# Nanobody variants against a gamma-butyrobetaine hydroxylase-like domain

The target is a gamma-butyrobetaine hydroxylase-like N-terminal domain-containing protein from Pseudomonadota.

Target sequence: MTQPPLRLRNSARDGWLMLEWADGAVSRIDHARLRAACPCAQCRAQRLRGRIVAAEQGVRLRDIRLQGYGVQLLFDDGHERGIYPWSYLRDEL

Starting nanobody (VHH), numbered sequentially along the chain: QLQLVESGGGLVQAGGSMRLSCAASRNVVDFYMGWHRQAPGKQRELVAKIFLENTYYADSVKGRFTISRDNTKNTVYLQMNSLKVEDTAVYYCAAFDMEEQEAYWGQGTQVTVSS

All structures here are predictions, and every change in binding is a computational model's assessment of them, not a measurement.

## CDR3 and the target strands around L8 and L66

The first variant puts A94R into the starting nanobody, our initial template. A94, at the base of CDR3, only grazes target L66. Predicted affinity decreases sharply, and the variant cannot be placed reliably on the target. A long, charged arginine is probably hard to accommodate beside that hydrophobic leucine.

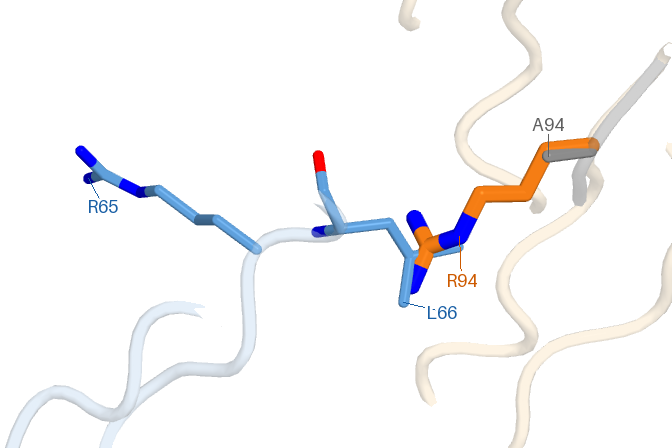
A94R overlaid on the template's pose near target R65 and L66, with the old side chain gray, the new one orange and target residues blue. In every panel, a dashed line is a polar contact in that particular model; the text goes by what most predictions agree on, which may be fewer bonds.

Next, A94L is paired with A103L. While A94 brushes target L66, A103 rests against target L8 and L66 and shares a backbone hydrogen bond with that L8. The pair ranks far worse, with no dependable binding geometry. Leucine suits these neighbours chemically, so size is the likelier problem, though either substitution could be responsible.

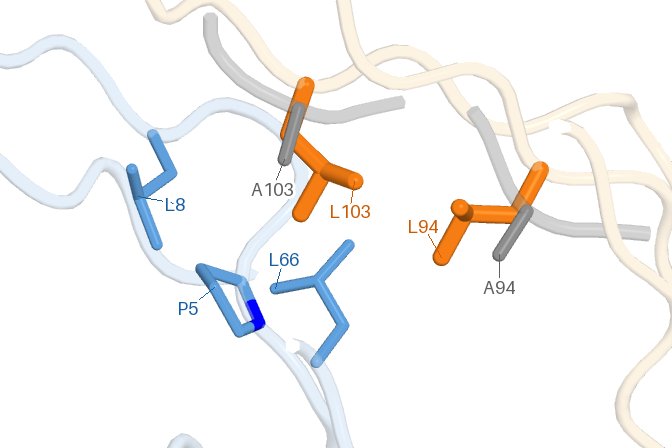
A103L and A94L with target P5, L8 and L66.

F51Y and F96Y each add a hydroxyl to a ring. F51 in CDR2 has no consistent target contact, and F96 in CDR3 leans on target I64. Predicted binding is stronger, and this becomes the template. Y51 still has no regular partner, Y96 keeps the I64 contact, and the binder's framework W105 now reaches target L6. Neither hydroxyl shows a hydrogen bond to the target, so the source of the gain is unclear.

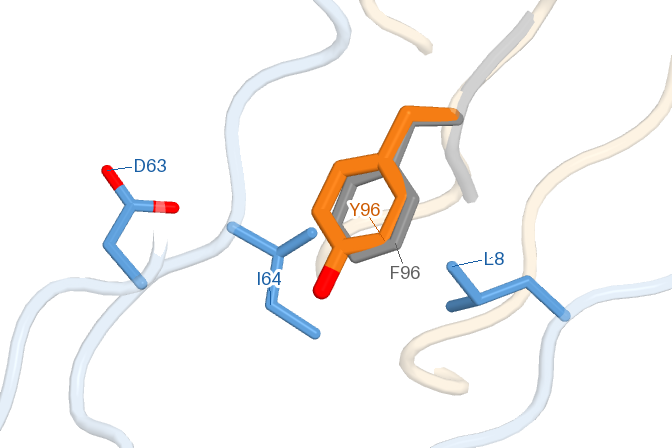
F96Y with target L8, D63 and I64.

Q101Y replaces a CDR3 glutamine that lies against target N10 and hydrogen bonds to it, including backbone to backbone. Computed binding goes down steeply, so Q101 stays. No trustworthy complex emerges, but a rigid ring may fit poorly where the flexible amide sits.

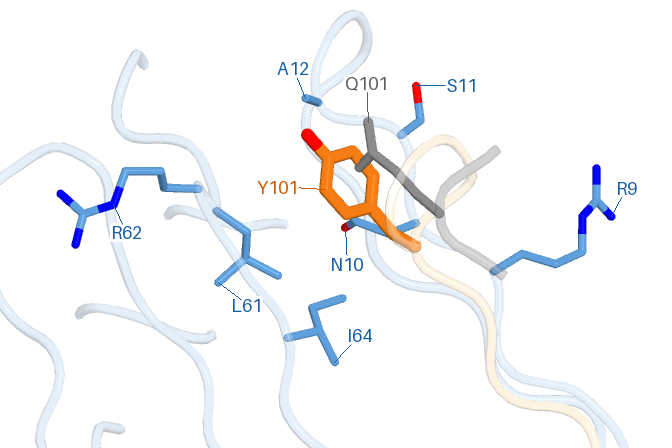
Q101Y overlaid on the template's pose, with target R9, N10, R62 and I64 among the residues drawn.

A103S adds a hydroxyl to the methyl group nestled against target L8 and L66. The variant ranks much worse and its placement is uncertain. Since serine is barely larger, a plausible cost is burying a polar group between leucine side chains that cannot hydrogen bond to it.

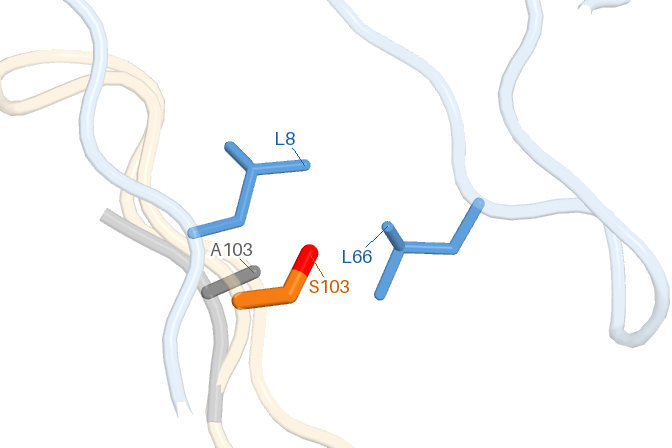
A103S overlaid on the template's pose beside target L8 and L66.

## CDR3 between target D63 and the R7 to N10 strand

Y96K exchanges the ring resting on target I64 for a flexible, positive side chain. Predicted affinity increases, and K96 enters the template. The lysine still touches I64, hydrogen bonds to its backbone and forms a salt bridge with target D63. Binder Q101 also shifts, trading its hydrogen bonds with target N10 for bonds to D63 and the I64 backbone, while A103 loses its packing against target L8. Lysine probably suits this spot because its hydrocarbon stem covers the isoleucine while its tip meets the acid.

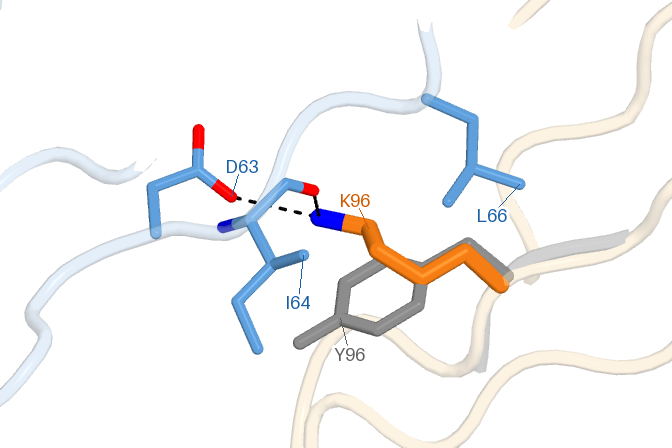
Y96K with target D63, I64 and L66.

K96H and A103Q together alter the lysine paired with target D63 and the alanine that touches target L66 and bonds to the L8 backbone. Predicted binding is far weaker, and the model settles on no clear arrangement. Histidine is shorter and mostly neutral, while glutamine brings bulk and polarity to a hydrophobic spot. Either could account for the loss.

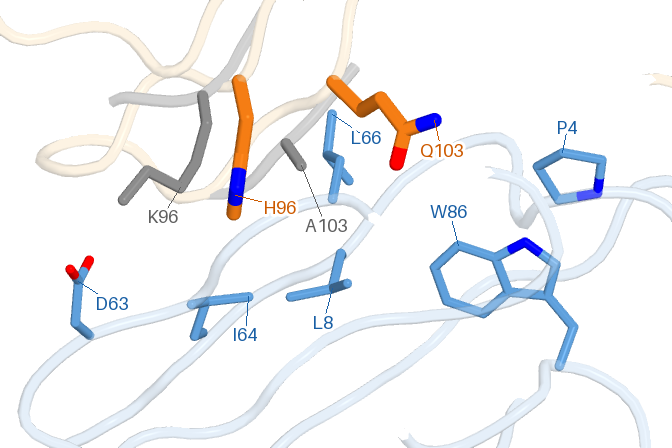
K96H and A103Q with target P4, L8, D63, I64, L66 and W86.

E102Y and Y104W flank binder A103. In this template E102 lies along target R9, and Y104 along target R7. Computed binding goes down a long way, leaving no reliable contacts to inspect. Removing a negative charge near two arginines is a reasonable suspect, but the larger ring at 104 may also matter.

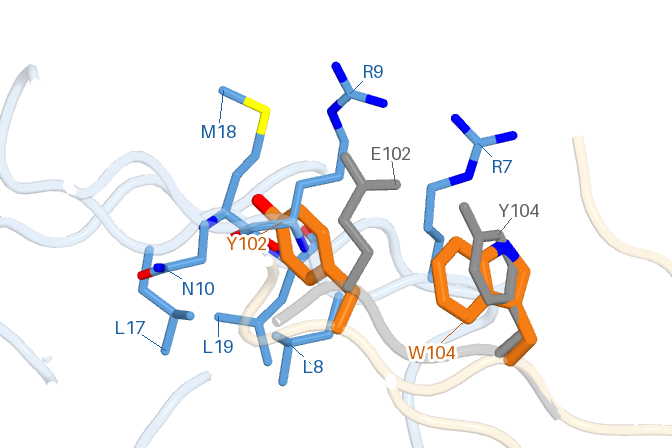
E102Y and Y104W overlaid on the template's pose, with target R7 to N10 and L17 to L19.

K96L takes away the amine that bonds to target D63 and the I64 backbone. It ranks far below the template. Leucine only skims target I64 and L66, and Q101 leaves D63 and I64 to pair with the target N10 backbone again. Hydrophobicity alone seems insufficient, as this short, branched side chain supplies neither the salt bridge nor close packing.

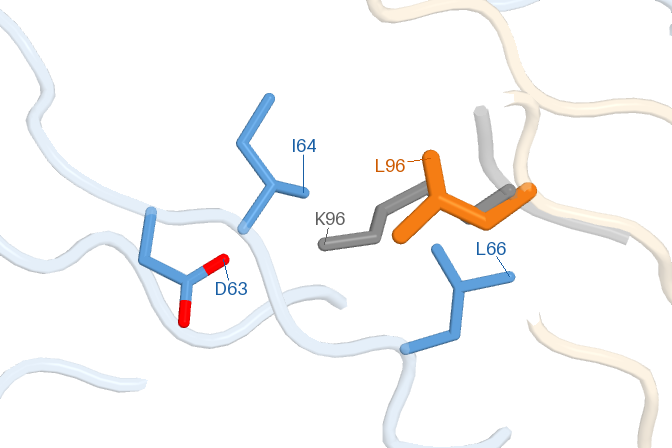
K96L with target D63, I64 and L66.

N54D and E100L change a CDR2 residue with no lasting target contact and a CDR3 glutamate just within reach of target N10. Computed binding goes up, and both are carried forward. D54 finds no steady partner, but the L100 backbone hydrogen bonds to N10. Nearby, E102 bonds to the target N10 backbone, A103 regains its packing on target L8, and W105 pairs backbones with target L6. The loop may sit better along this strand, although neither substitution is tested alone.

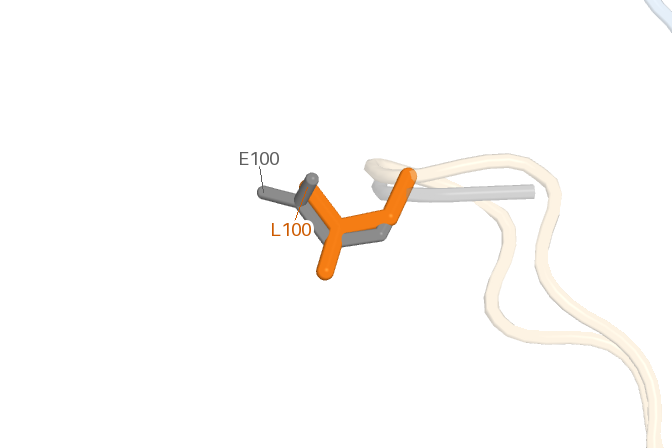
E100L, with no target residue near enough to be drawn.

A94V and K96D enlarge the alanine at the edge of target L66 and reverse the charge facing target D63. Predicted affinity decreases greatly. V94 still hardly reaches L66, D96 makes only glancing contact with target I64 and L66, and framework H36 loses its L66 contact and its bond to the target G68 backbone. Repulsion between binder D96 and target D63 is plausible, though valine may contribute.

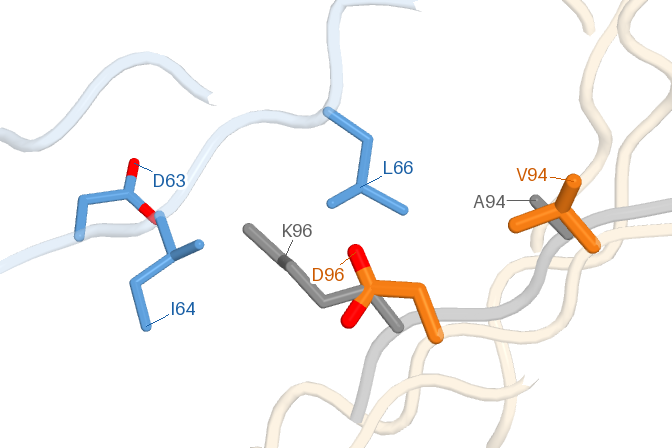
K96D and A94V with target D63, I64 and L66.

K96F restores the starting phenylalanine in place of the lysine engaging target D63 and I64. This ranks worse, so the template keeps K96. The ring covers I64 but offers no salt bridge. Q101 returns to target N10, and L100 loses its bond there. Retained packing may explain why the penalty is milder than leucine's on the previous template.

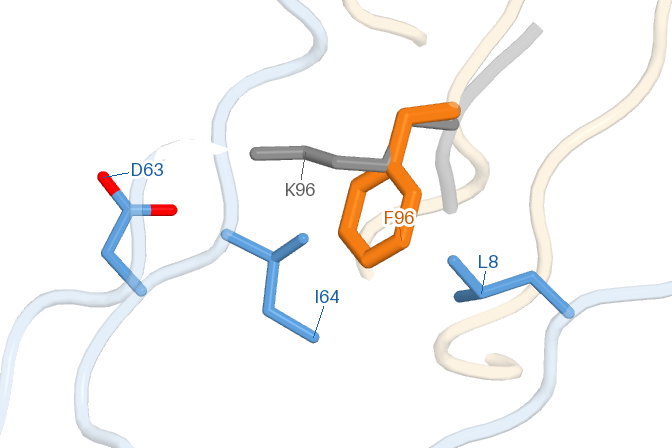
K96F with target L8, D63 and I64.

A103M and Y104W enlarge the alanine against target L8 and L66 and the tyrosine against target R7. Predicted binding is much weaker. M103 keeps the alanine's contacts and also reaches target I64, while W104 stays on R7. Elsewhere, K96 loses its packing on I64, and hydrogen bonds from H36 to target G68 and from L100 to target N10 disappear. The added bulk may gain local contact by wedging the surrounding interface apart.

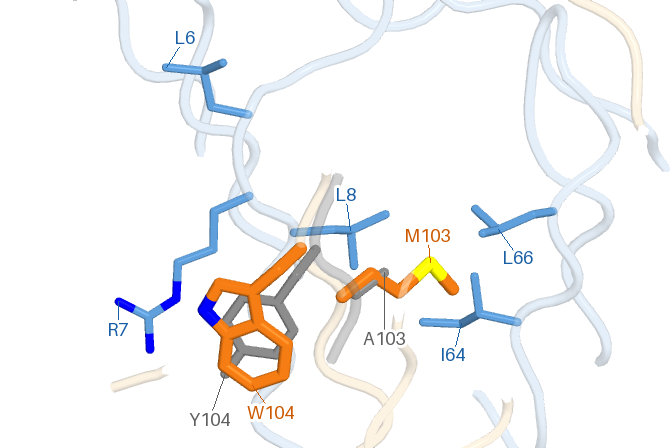
A103M and Y104W with target L6, R7, L8, I64 and L66.

## CDR1 and the CDR3 tip near target N10 and D63

V28I, K96L and L100E come together. V28 in CDR1 has no persistent target contact, K96 engages target D63 and I64, and the L100 backbone bonds to target N10. The combination ranks far worse. I28 remains unengaged, L96 and E100 make only marginal contact, and Q101 moves from D63 and I64 to N10. E102 gains a salt bridge with target R7, evidently without compensating. The earlier result for K96L alone makes it the leading suspect.

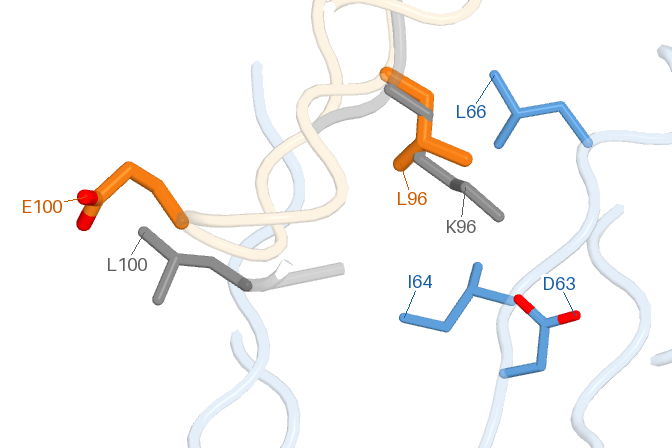
K96L and L100E with target D63, I64 and L66.

Q101Y and E102L replace two polar neighbours. Here Q101 touches target D63 and I64, E102 touches target R9 and N10, and each hydrogen bonds to the target's backbone. Predicted affinity decreases heavily, with no convincing docked structure. This agrees with Q101Y alone, so it says little about leucine at 102.

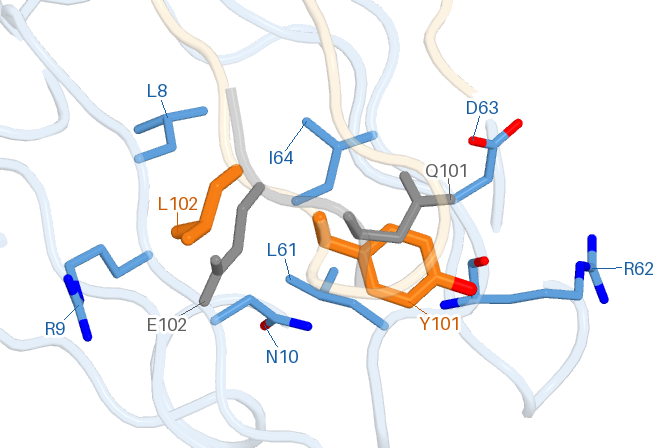
Q101Y and E102L overlaid on the template's pose, with target L8 to N10 and L61 to I64.

K96F, M98K and L100K redistribute charge along CDR3. Beforehand, K96 forms the salt bridge with target D63, M98 grazes that aspartate, and L100 bonds through its backbone to target N10. Predicted binding is stronger, making this the template. F96 rests on target I64, K98 has no stable contact, and K100 only brushes N10. Binder Y32 in CDR1 now touches and hydrogen bonds to D63, and framework L46 meets target Q67, although hydrogen bonds from H36 to target G68 and from R44 to target Q3 are lost.

Because K96F alone ranks worse on the same template, one or both new lysines must make the difference. Their direct contacts do not explain how. They may favor a loop shape that lets Y32 take over at target D63.

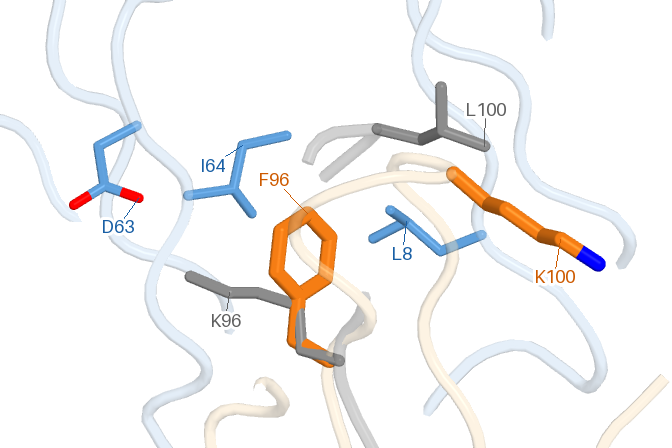
K96F and L100K with target L8, D63 and I64.

Q101S and E102W shorten the glutamine bonded to target N10 and enlarge the glutamate lying on target R9. Computed binding goes down sharply, and the template is unchanged. S101 keeps the backbone pairing and contact with N10 but loses the additional hydrogen bond, and W102 still touches R9. Y32 and L46 lose their respective contacts with target D63 and Q67, suggesting a disturbance that spreads beyond CDR3.

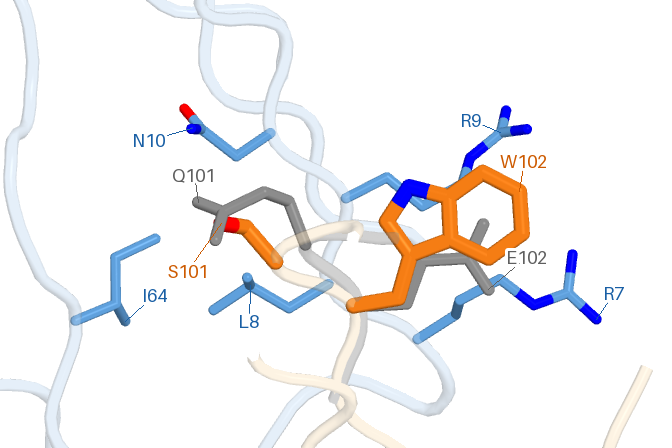
Q101S and E102W with target R7 to N10 and I64.

## The interface as a whole

The best design is the K96F, M98K, L100K variant, which ranks far better than the start and has a confidently predicted interface. Its net substitutions are F51Y, N54D, M98K and E100K.

Final sequence: QLQLVESGGGLVQAGGSMRLSCAASRNVVDFYMGWHRQAPGKQRELVAKIYLEDTYYADSVKGRFTISRDNTKNTVYLQMNSLKVEDTAVYYCAAFDKEKQEAYWGQGTQVTVSS

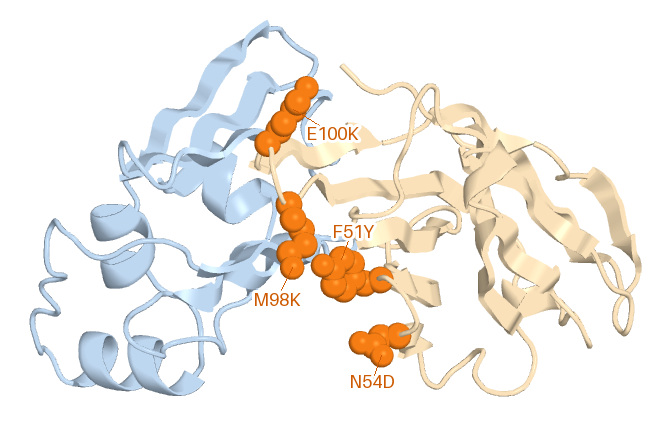
The final complex, with the target pale blue, the binder pale orange and side chains that differ from the start as orange spheres.

The predictions favor a CDR3 that pairs its backbone with target L8 and N10, supported by the nanobody's framework. W105 covers target P4, P5, L66 and W86, while H36, Q38, Q43, R44 and L46 meet the target's N-terminus and its L66 to Y69 segment. These framework positions are not varied, so their preferences are untested.

Within CDR3, the predictions favor small alanines at 94 and 103, glutamine at 101 and glutamate at 102, although 102 is only changed alongside other positions. Position 96 does best covering target I64 while target D63 has a polar partner: either lysine does both jobs, or phenylalanine shares them with Y32 when 98 and 100 are lysines. They disfavor bulk at 94, bulk or polarity at 103, tyrosine at 101 and leucine at 96. An acid at 96 and tryptophan at 104 also look unfavorable, though only combined substitutions support that.